# Designing a minibinder against a Flavobacteriaceae glycerophosphodiester phosphodiesterase

Target sequence: MNIKKTILIACLTMSSIAFAQSNTPIKIGHRGAMGHIAENTVESVQKALDMGCDAIEIDIYRVKDGSLMVFHDETLERTSNGKGKIENYTKEELKQLFVDGQYQIPTLEEVINTINKQVVLNIELKGANTAEATAKVIETFKAKGWTDSNFIISSFKWNELEIMRQNNSNIDIAVLTSKDPADAIDFAHKVKAVAINPHFKKLNKENVSKIKQANLKIYPWTVNEIEDIQRMKSLQVDGIITNFLERL

Starting binder, 64 residues: MRKVRVTMKEFDKYNDLITLYGEVIEVNKKKKTIVLEMTEEKLKEFEEEVEELGDPDLKYEVIS

Structure prediction before any mutation:
């Protein structure tokens, strides 16, 4: 082979190892491994790591004392023995509660430490006024050897993504949407996002093509059933957010 | 504010989606129901979403 073909094959072999890995969607553990261990707990996050995930997704709120707590619902009732809005409590109060009768509500810092740079952490900004506080926590970990590439920031609250970009020009952003994900392309470009995270039932060949042509990755949620996973793979999505990592 | 009882065979299938529309105020794991509290505007959006999904295993009732 000529030198250009050998260089291309060597680049494709080096980049093709990464490119061949990118032909298989990355495995993203939803709220840890919530199909196996209670959602949004350190234990669920550790389970996802043990199962060989590529990334882990969690949800955060900024609570009464300014702490970032890992929790999905605006209210405490579904997964814990608490009542009312999580934002009305301090970290100290929330640490007295139990998730699924046995686990604690983690801080963001506890989850970051548990992962310990092993995989990318997808932090969903779930509550109001979370972006700036999240950026500050990330800066404290960057002082300890983490980098922006250890994180991706996502939200349905697009104003929080704008604030996140104002606070960090380099961190990866994924735009969450429950509508036609092609309608999120312009906003994704505005905040220099790397991805759109759509509901899996809103994907079709046409909007996948539009998103890919816009140079955006596609990480659908929440894809649990084998037939839905197969459909997402056939659409060549870049990653799959699931409760059941073993099905990917 | 309105209250909506949602029944699902597979509770986790739509949890992320339906909780975009309202706050969970009650859970019955045995009956596989949750009650969401939502505004009139969010109720309208929720009803449109459920119809668009077209899943016979996702049912709801406006209870107040």
């Amino acid at each position: 082979m000529n030198i250009k073909k050998t260089i291309l094959i060597a680049c494709l072999t080096m980049s093709s190892i990464a490119f061949a890995q990118s032909n298989t969607p990355i495995k993203i553990g939803h709220r840890g491994a919530m199909g196996h261990i209670a959602e949004n707990t350190v234990e669920s996050v550790q389970k996802a790591l043990d199962m060989g995930c590529d990334a882990i997704e969690i949800d955060i709120y900024r609570v009464k004392d300014g702490s970032l707590m890992v929790f999905h619902d605006e209210t405490l009732e579904r997964t814990s023995n608490g009542k009312g809005k999580i934002e009305n409590y301090t970290k100290e109060e929330l640490k007295q509660l139990f998730v699924d009768g046995q686990y604690q509500i983690p801080t963001l810092e506890e989850v970051i430490n548990t992962i310990n740079k092993q995989v990318v952490l997808n932090i969903e900004l779930k509550g109001a006024n979370t972006a700036e506080a999240t950026a500050k926590v990330i800066e404290t970990f960057k002082a300890k050897g983490w980098t922006d590439s250890n994180f991706i920031i996502s939200s349905f609250k697009w104003n929080e993504l704008e604030i996140m970009r104002q606070n960090n020009s380099n961190i990866d952003i994924a735009v969450l949407t429950s509508k036609d994900p092609a309608d999120a392309i312009d906003f994704a470009h505005k905040v220099k996002a790397v991805a759109i995270n759509p509901h899996f039932k809103k994907l079709n060949k046409e909007n996948v093509s539009k998103i890919k042509q816009a140079n955006l990755k596609i990480y659908p949620w929440t894809v649990n059933e084998i037939e839905d996973i197969q459909r997402m793979k056939s659409l060549q999505v870049d990653g799959i957010i699931t409760n059941f990592l073993e099905r990917l | 504010m309105r209250k909506v009882r949602v029944t699902m065979k597979e509770f986790d299938k739509y949890n992320d989606l339906i909780t975009l529309y309202g706050e969970v105020i009650e859970v019955n794991k045995k009956k596989k129901t949750i009650v969401l509290e939502m505004t009139e505007e969010k109720l309208k959006e929720f009803e449109e979403e459920v119809e668009e999904l077209g899943d016979p295993d996702l049912k709801y009732e406006v209870i107040s």

The binder's first helix sits against a loop-rich site containing target R31, H72, F156, H199 and W221. Its second strand runs past target E74, T75 and R78, and its second helix meets target K202. All structures and binding effects here are computed, not measured.

Each round alters the parent sequence, the best design so far. Substitutions are always in the binder.

## Round 1: L17Q

Q: L17, in the first helix, packs against target H199 and W221. Any binding benefit from L17Q?

A: None; it is a large predicted liability. No reliable bound arrangement emerges, perhaps because a polar amide suits these rings poorly. L17 stays.

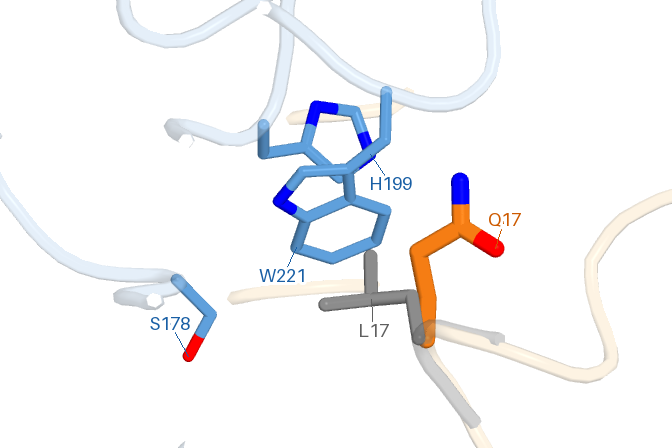
L17Q beside target S178, H199 and W221, with the old side chain gray, the new one orange and target residues blue. In every panel, a dashed line is a polar contact in that particular model; the text goes by what most predictions agree on, which may be fewer bonds.

## Round 2: N15Y

Q: N15, on the same helix, hydrogen-bonds to target R31. Could you say whether N15Y is favourable?

A: It is predicted to be neutral, and is not kept. Tyrosine hydrogen-bonds to target D73 and R78 and lies against R78. Binder Y14 and D16 lose bonds to target K201 and H30 respectively, so gains and losses may cancel.

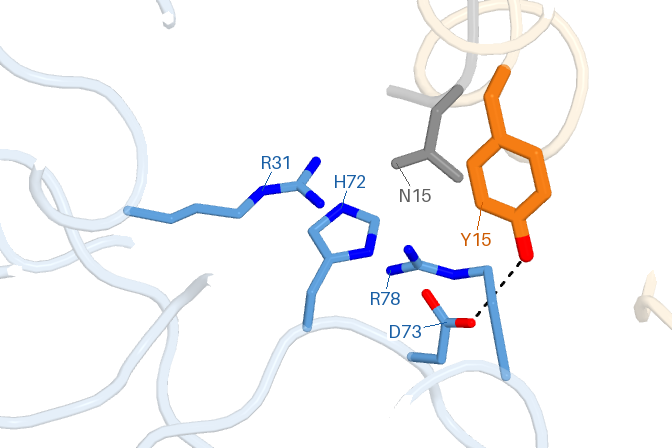
N15Y with target R31, H72, D73 and R78.

## Round 3: T7S

Q: T7, in the first strand, makes no lasting target contact. What is T7S likely to do to binding?

A: Likely enhance it, so T7S joins the parent sequence. Serine makes no lasting contact either, but binder T19 now rests on target H72, and binder E10 no longer crowds the like-charged target E225. The benefit seems indirect.

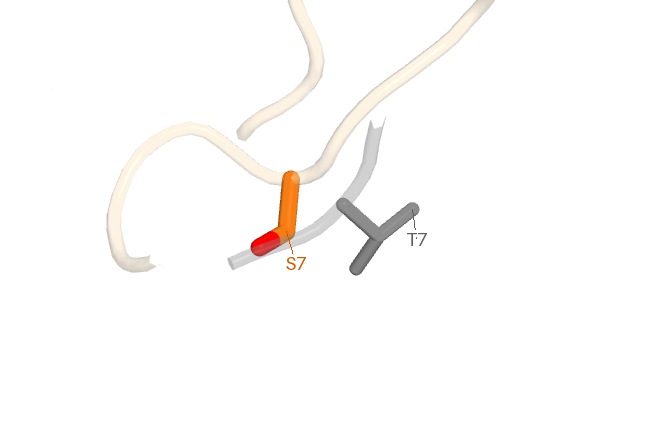
T7S, with no target residue near enough to draw.

## Round 4: D16T

Q: D16, in the first helix, hydrogen-bonds to target H30, H72 and T222, forms a salt bridge with R31 and packs against W221. Does D16T leave binding intact?

A: No, it severely impairs predicted binding. The binder docks differently, with threonine against target T75 and E77. A short, neutral side chain apparently cannot replace the carboxylate. D16 stays.

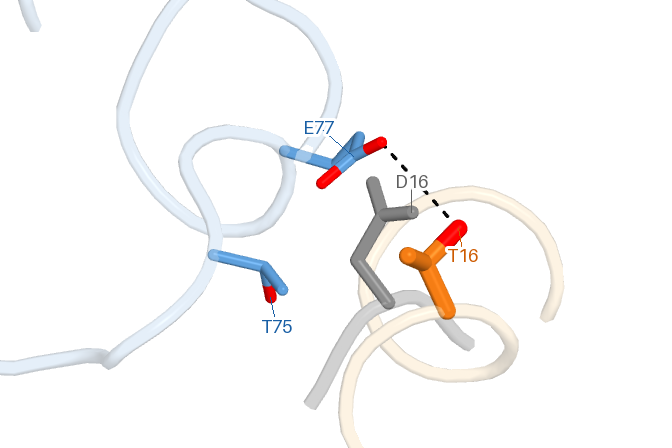
D16T with target T75 and E77, the old binder overlaid on the new pose.

## Round 5: N15Q

Q: Is N15Q, which lengthens the amide that bonds to target R31, likely to harm binding?

A: Yes, likely very harmful, and it is dropped. The model finds no convincing placement for the binder. The extra methylene may misplace the amide, though no contacts are available to confirm this.

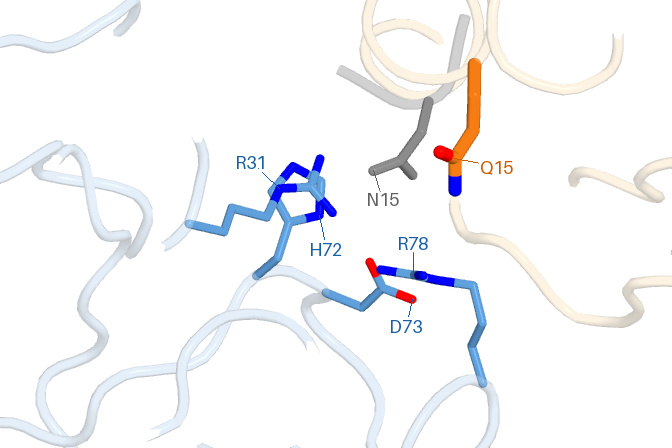
N15Q with target R31, H72, D73 and R78.

## Round 6: L17V

Q: Any benefit from L17V, a smaller hydrophobe where leucine meets target H199 and W221?

A: None; the predicted cost is large, and leucine stays. Valine still touches both rings, but binder T19 leaves target H72 and binder L53 leaves target K201. Its shorter reach and poorer fit to a helix may shift the binder.

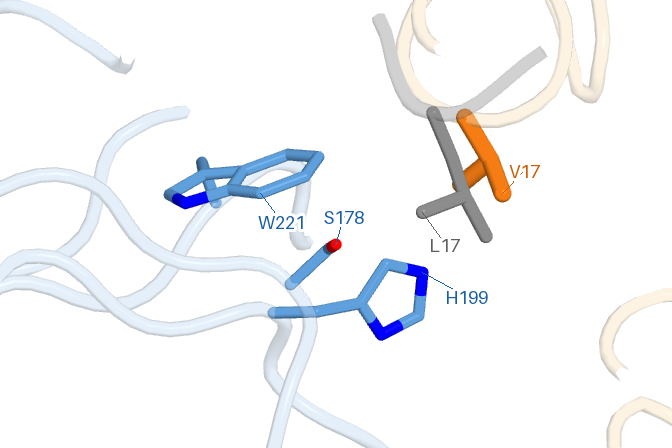
L17V with target S178, H199 and W221.

## Round 7: N15Y

Q: With S7 in place, would you call N15Y, again replacing the partner of target R31, favourable?

A: No, it is predicted to be unfavourable, and is dropped. Tyrosine again engages target D73 and R78, but binder D16 loses its hydrogen bonds to target H30, H72 and T222. Greater disturbance of D16 may explain the difference from round 2.

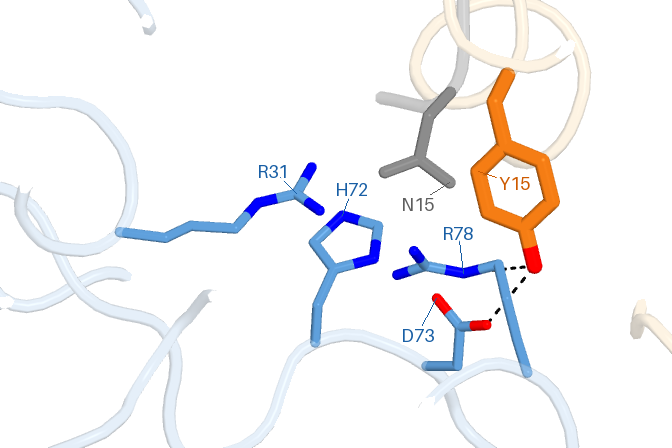
N15Y in the S7 background, with target R31, H72, D73 and R78.

## Round 8: D16E

Q: What is D16E likely to do, keeping the charge but lengthening the side chain held by target H30, R31, H72 and T222?

A: Likely diminish binding greatly, so D16 stays. Glutamate keeps target R31, H72 and W221 and gains a salt bridge with K126. However, it loses H30 and T222 and approaches the acidic target D59 and E124. It probably reaches too far.

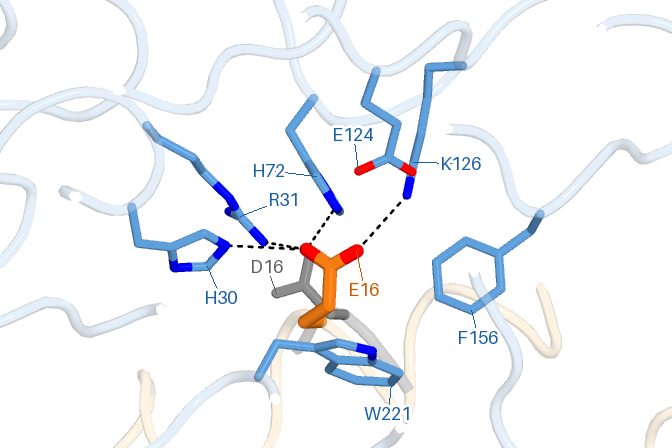
D16E with target H30, R31, H72, E124, K126, F156 and W221.

## Round 9: N15D/Y21F

Q: In the first helix, N15 bonds to target R31 and Y21 grazes target S178. Does N15D/Y21F leave binding intact?

A: Yes, and predicted binding improves, so both are carried forward. D15 forms a salt bridge with target R31, despite lying near target E39. F21 has no lasting contact, and binder L17 loses target W221. The salt bridge is a plausible cause, but neither substitution is tested alone.

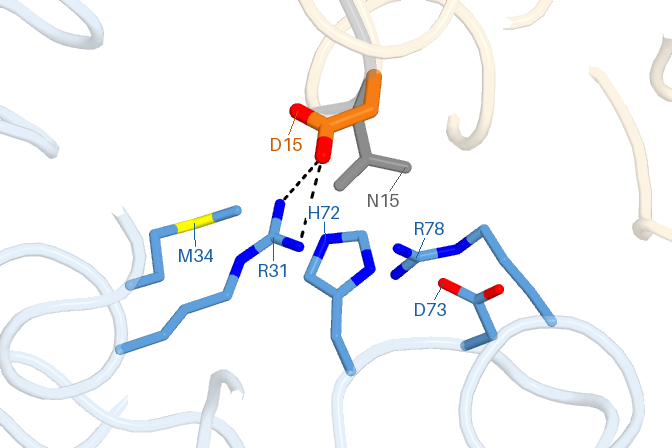
N15D with target R31, M34, H72, D73 and R78.

## Round 10: D16M/E49H

Q: D16 holds its polar network around target R31, while E49, in the second helix, pairs with target K202. Is D16M/E49H likely to be harmful?

A: Yes, likely very harmful; no dependable complex emerges, and neither is kept. Both remove an acid from a salt bridge. Earlier rounds make D16M the suspect, but the share of E49H is unknown.

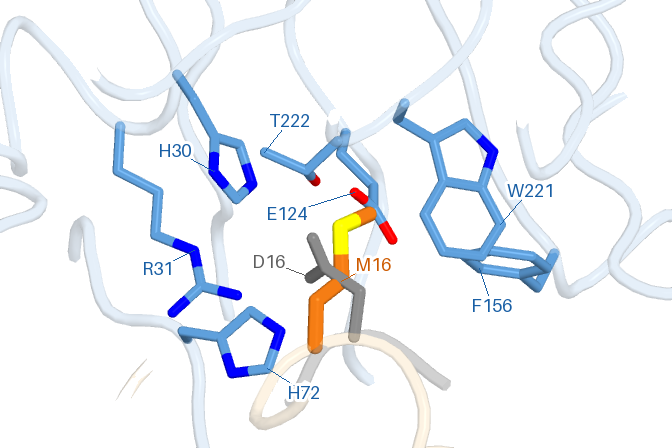
D16M with target H30, R31, H72, E124, F156, W221 and T222.

## Round 11: V24T/L53M

Q: V24, in the second strand, makes a backbone hydrogen bond to target T75. L53, in the second helix, packs against target K201. Any benefit from V24T/L53M?

A: None; the pair is a large predicted liability and is discarded. T24 only brushes target E74 and T75, while M53 makes a backbone bond to target K201. Binder D12 and D15 approach target E39 and D73 respectively. The lost strand bond and added repulsion may both matter, but neither substitution can be singled out.

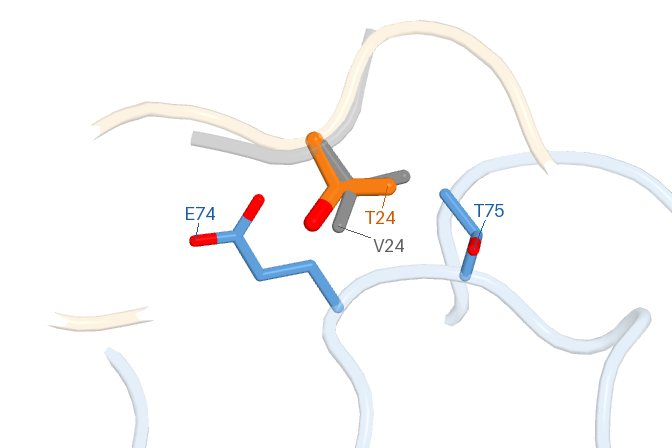
V24T with target E74 and T75, the old binder overlaid on the new pose.

## Round 12: I25L

Q: I25, in the second strand, makes only glancing contact with target E77. Could you say whether I25L is favourable?

A: No, it is predicted to be strongly unfavourable, so I25 stays. Leucine has no lasting contact, and binder T19 and I34 lose target H72 and R78 respectively. The beta-branched isoleucine may support the strand better.

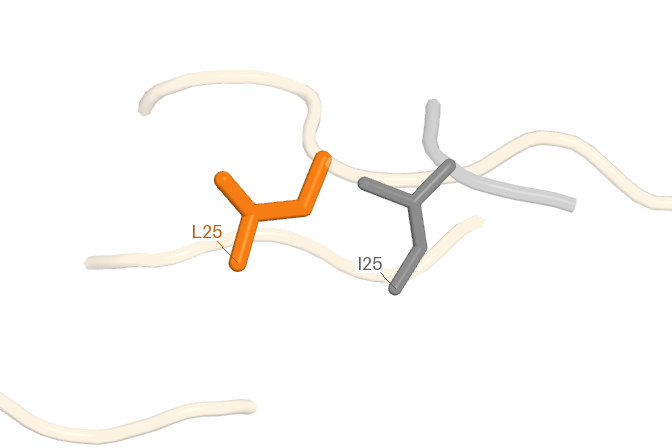
I25L, with no target residue near enough to draw.

## Round 13: E23M

Q: E23, on that strand, forms a salt bridge with target K85 but also presses against the acidic target E74. What is E23M likely to do?

A: Likely enhance binding, and it enters the parent sequence. Methionine packs against target E74, T75 and K85, while binder D55 gains a salt bridge with target K201. Relief from repulsion, together with the packing, seems to outweigh the lost ion pair.

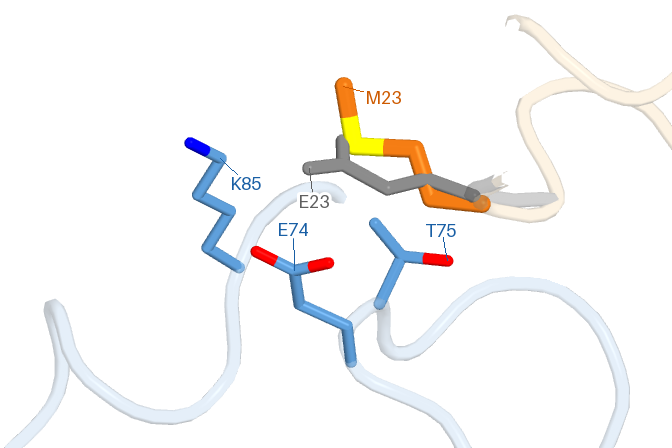
E23M with target E74, T75 and K85.

## Round 14: R2K

Q: R2, in the first strand, has no persistent target contact. Does R2K leave binding intact?

A: Yes, predicted binding is essentially untouched, and the parent sequence stands. Lysine keeps the charge and likewise stays clear of the target.

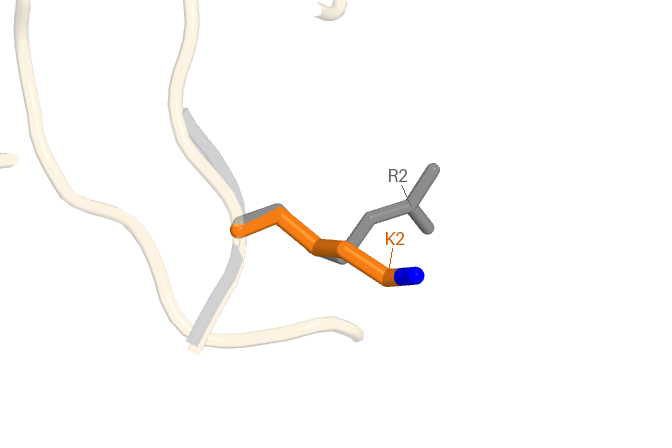
R2K, with no target residue near enough to draw.

## Round 15: V24L

Q: Is V24L, at the residue whose backbone bonds to target T75, likely to be harmful?

A: No, likely neutral, and it is not adopted. Leucine preserves that bond and packs against target R78, while binder I34 loses R78. One hydrophobic contact may simply replace another.

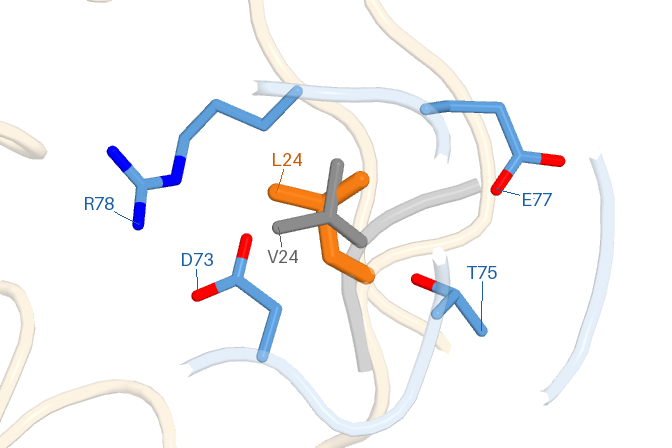
V24L with target D73, T75, E77 and R78.

## Round 16: R2K/K29R

Q: Neither R2 nor the loop residue K29 holds a target contact. Any benefit from R2K/K29R?

A: None; it is a predicted liability, and is dropped. R29 approaches the like-charged target R78, which loses its packing with binder F11 and I34. Since R2K alone is neutral, K29R is the likely cause.

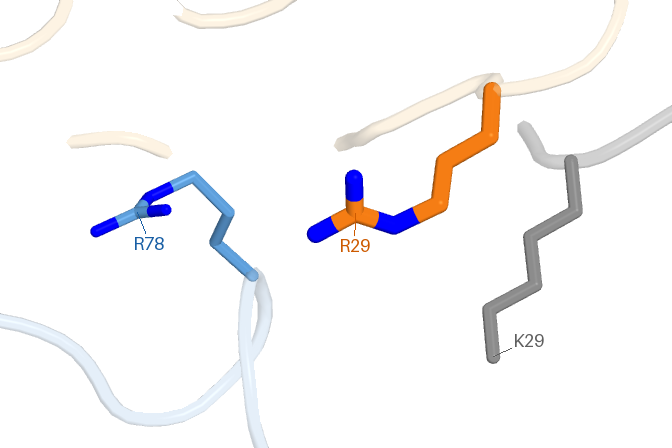
K29R with target R78, the old binder overlaid on the new pose.

## The resulting design

The best design carries T7S/N15D/Y21F/E23M and is predicted to bind far better than the start: MRKVRVSMKEFDKYDDLITLFGMVIEVNKKKKTIVLEMTEEKLKEFEEEVEELGDPDLKYEVIS

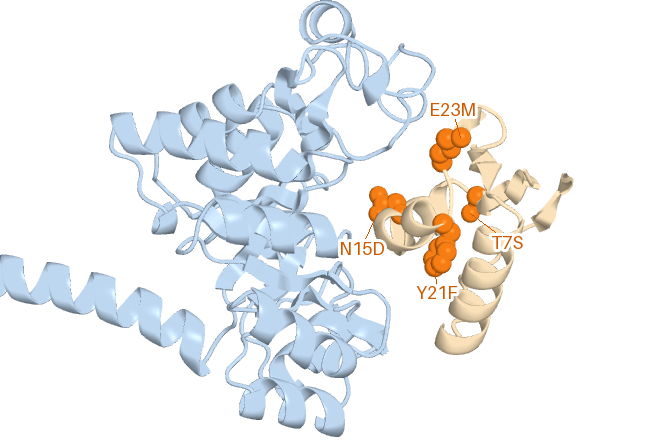
The final complex, with the target pale blue, the binder pale orange and side chains that differ from the start as orange spheres.

## What this target wants

The predictions favour aspartate at binder position 16, engaging target H30, R31, H72 and T222; even glutamate is a poor substitute. They favour leucine at 17 against target H199, over a polar or smaller residue. Aspartate at 15, introduced alongside F21, also pairs with target R31, whereas glutamine fares badly and tyrosine offers no gain.

Along the second strand, they favour methionine over glutamate at 23, valine or leucine at 24 with its backbone bond to target T75, and isoleucine at 25. Serine at 7 helps, apparently indirectly.

In the final model, binder F11, V27 and I34 pack against target R78, T19 against target H72 and L20 against target F156. Binder E49, E52 and D55 pair with the target lysines K201 and K202, though none of these supporting positions is tested alone. The predictions argue against disturbing D16, placing an acid beside target E74, or bringing positive charge close to target R78.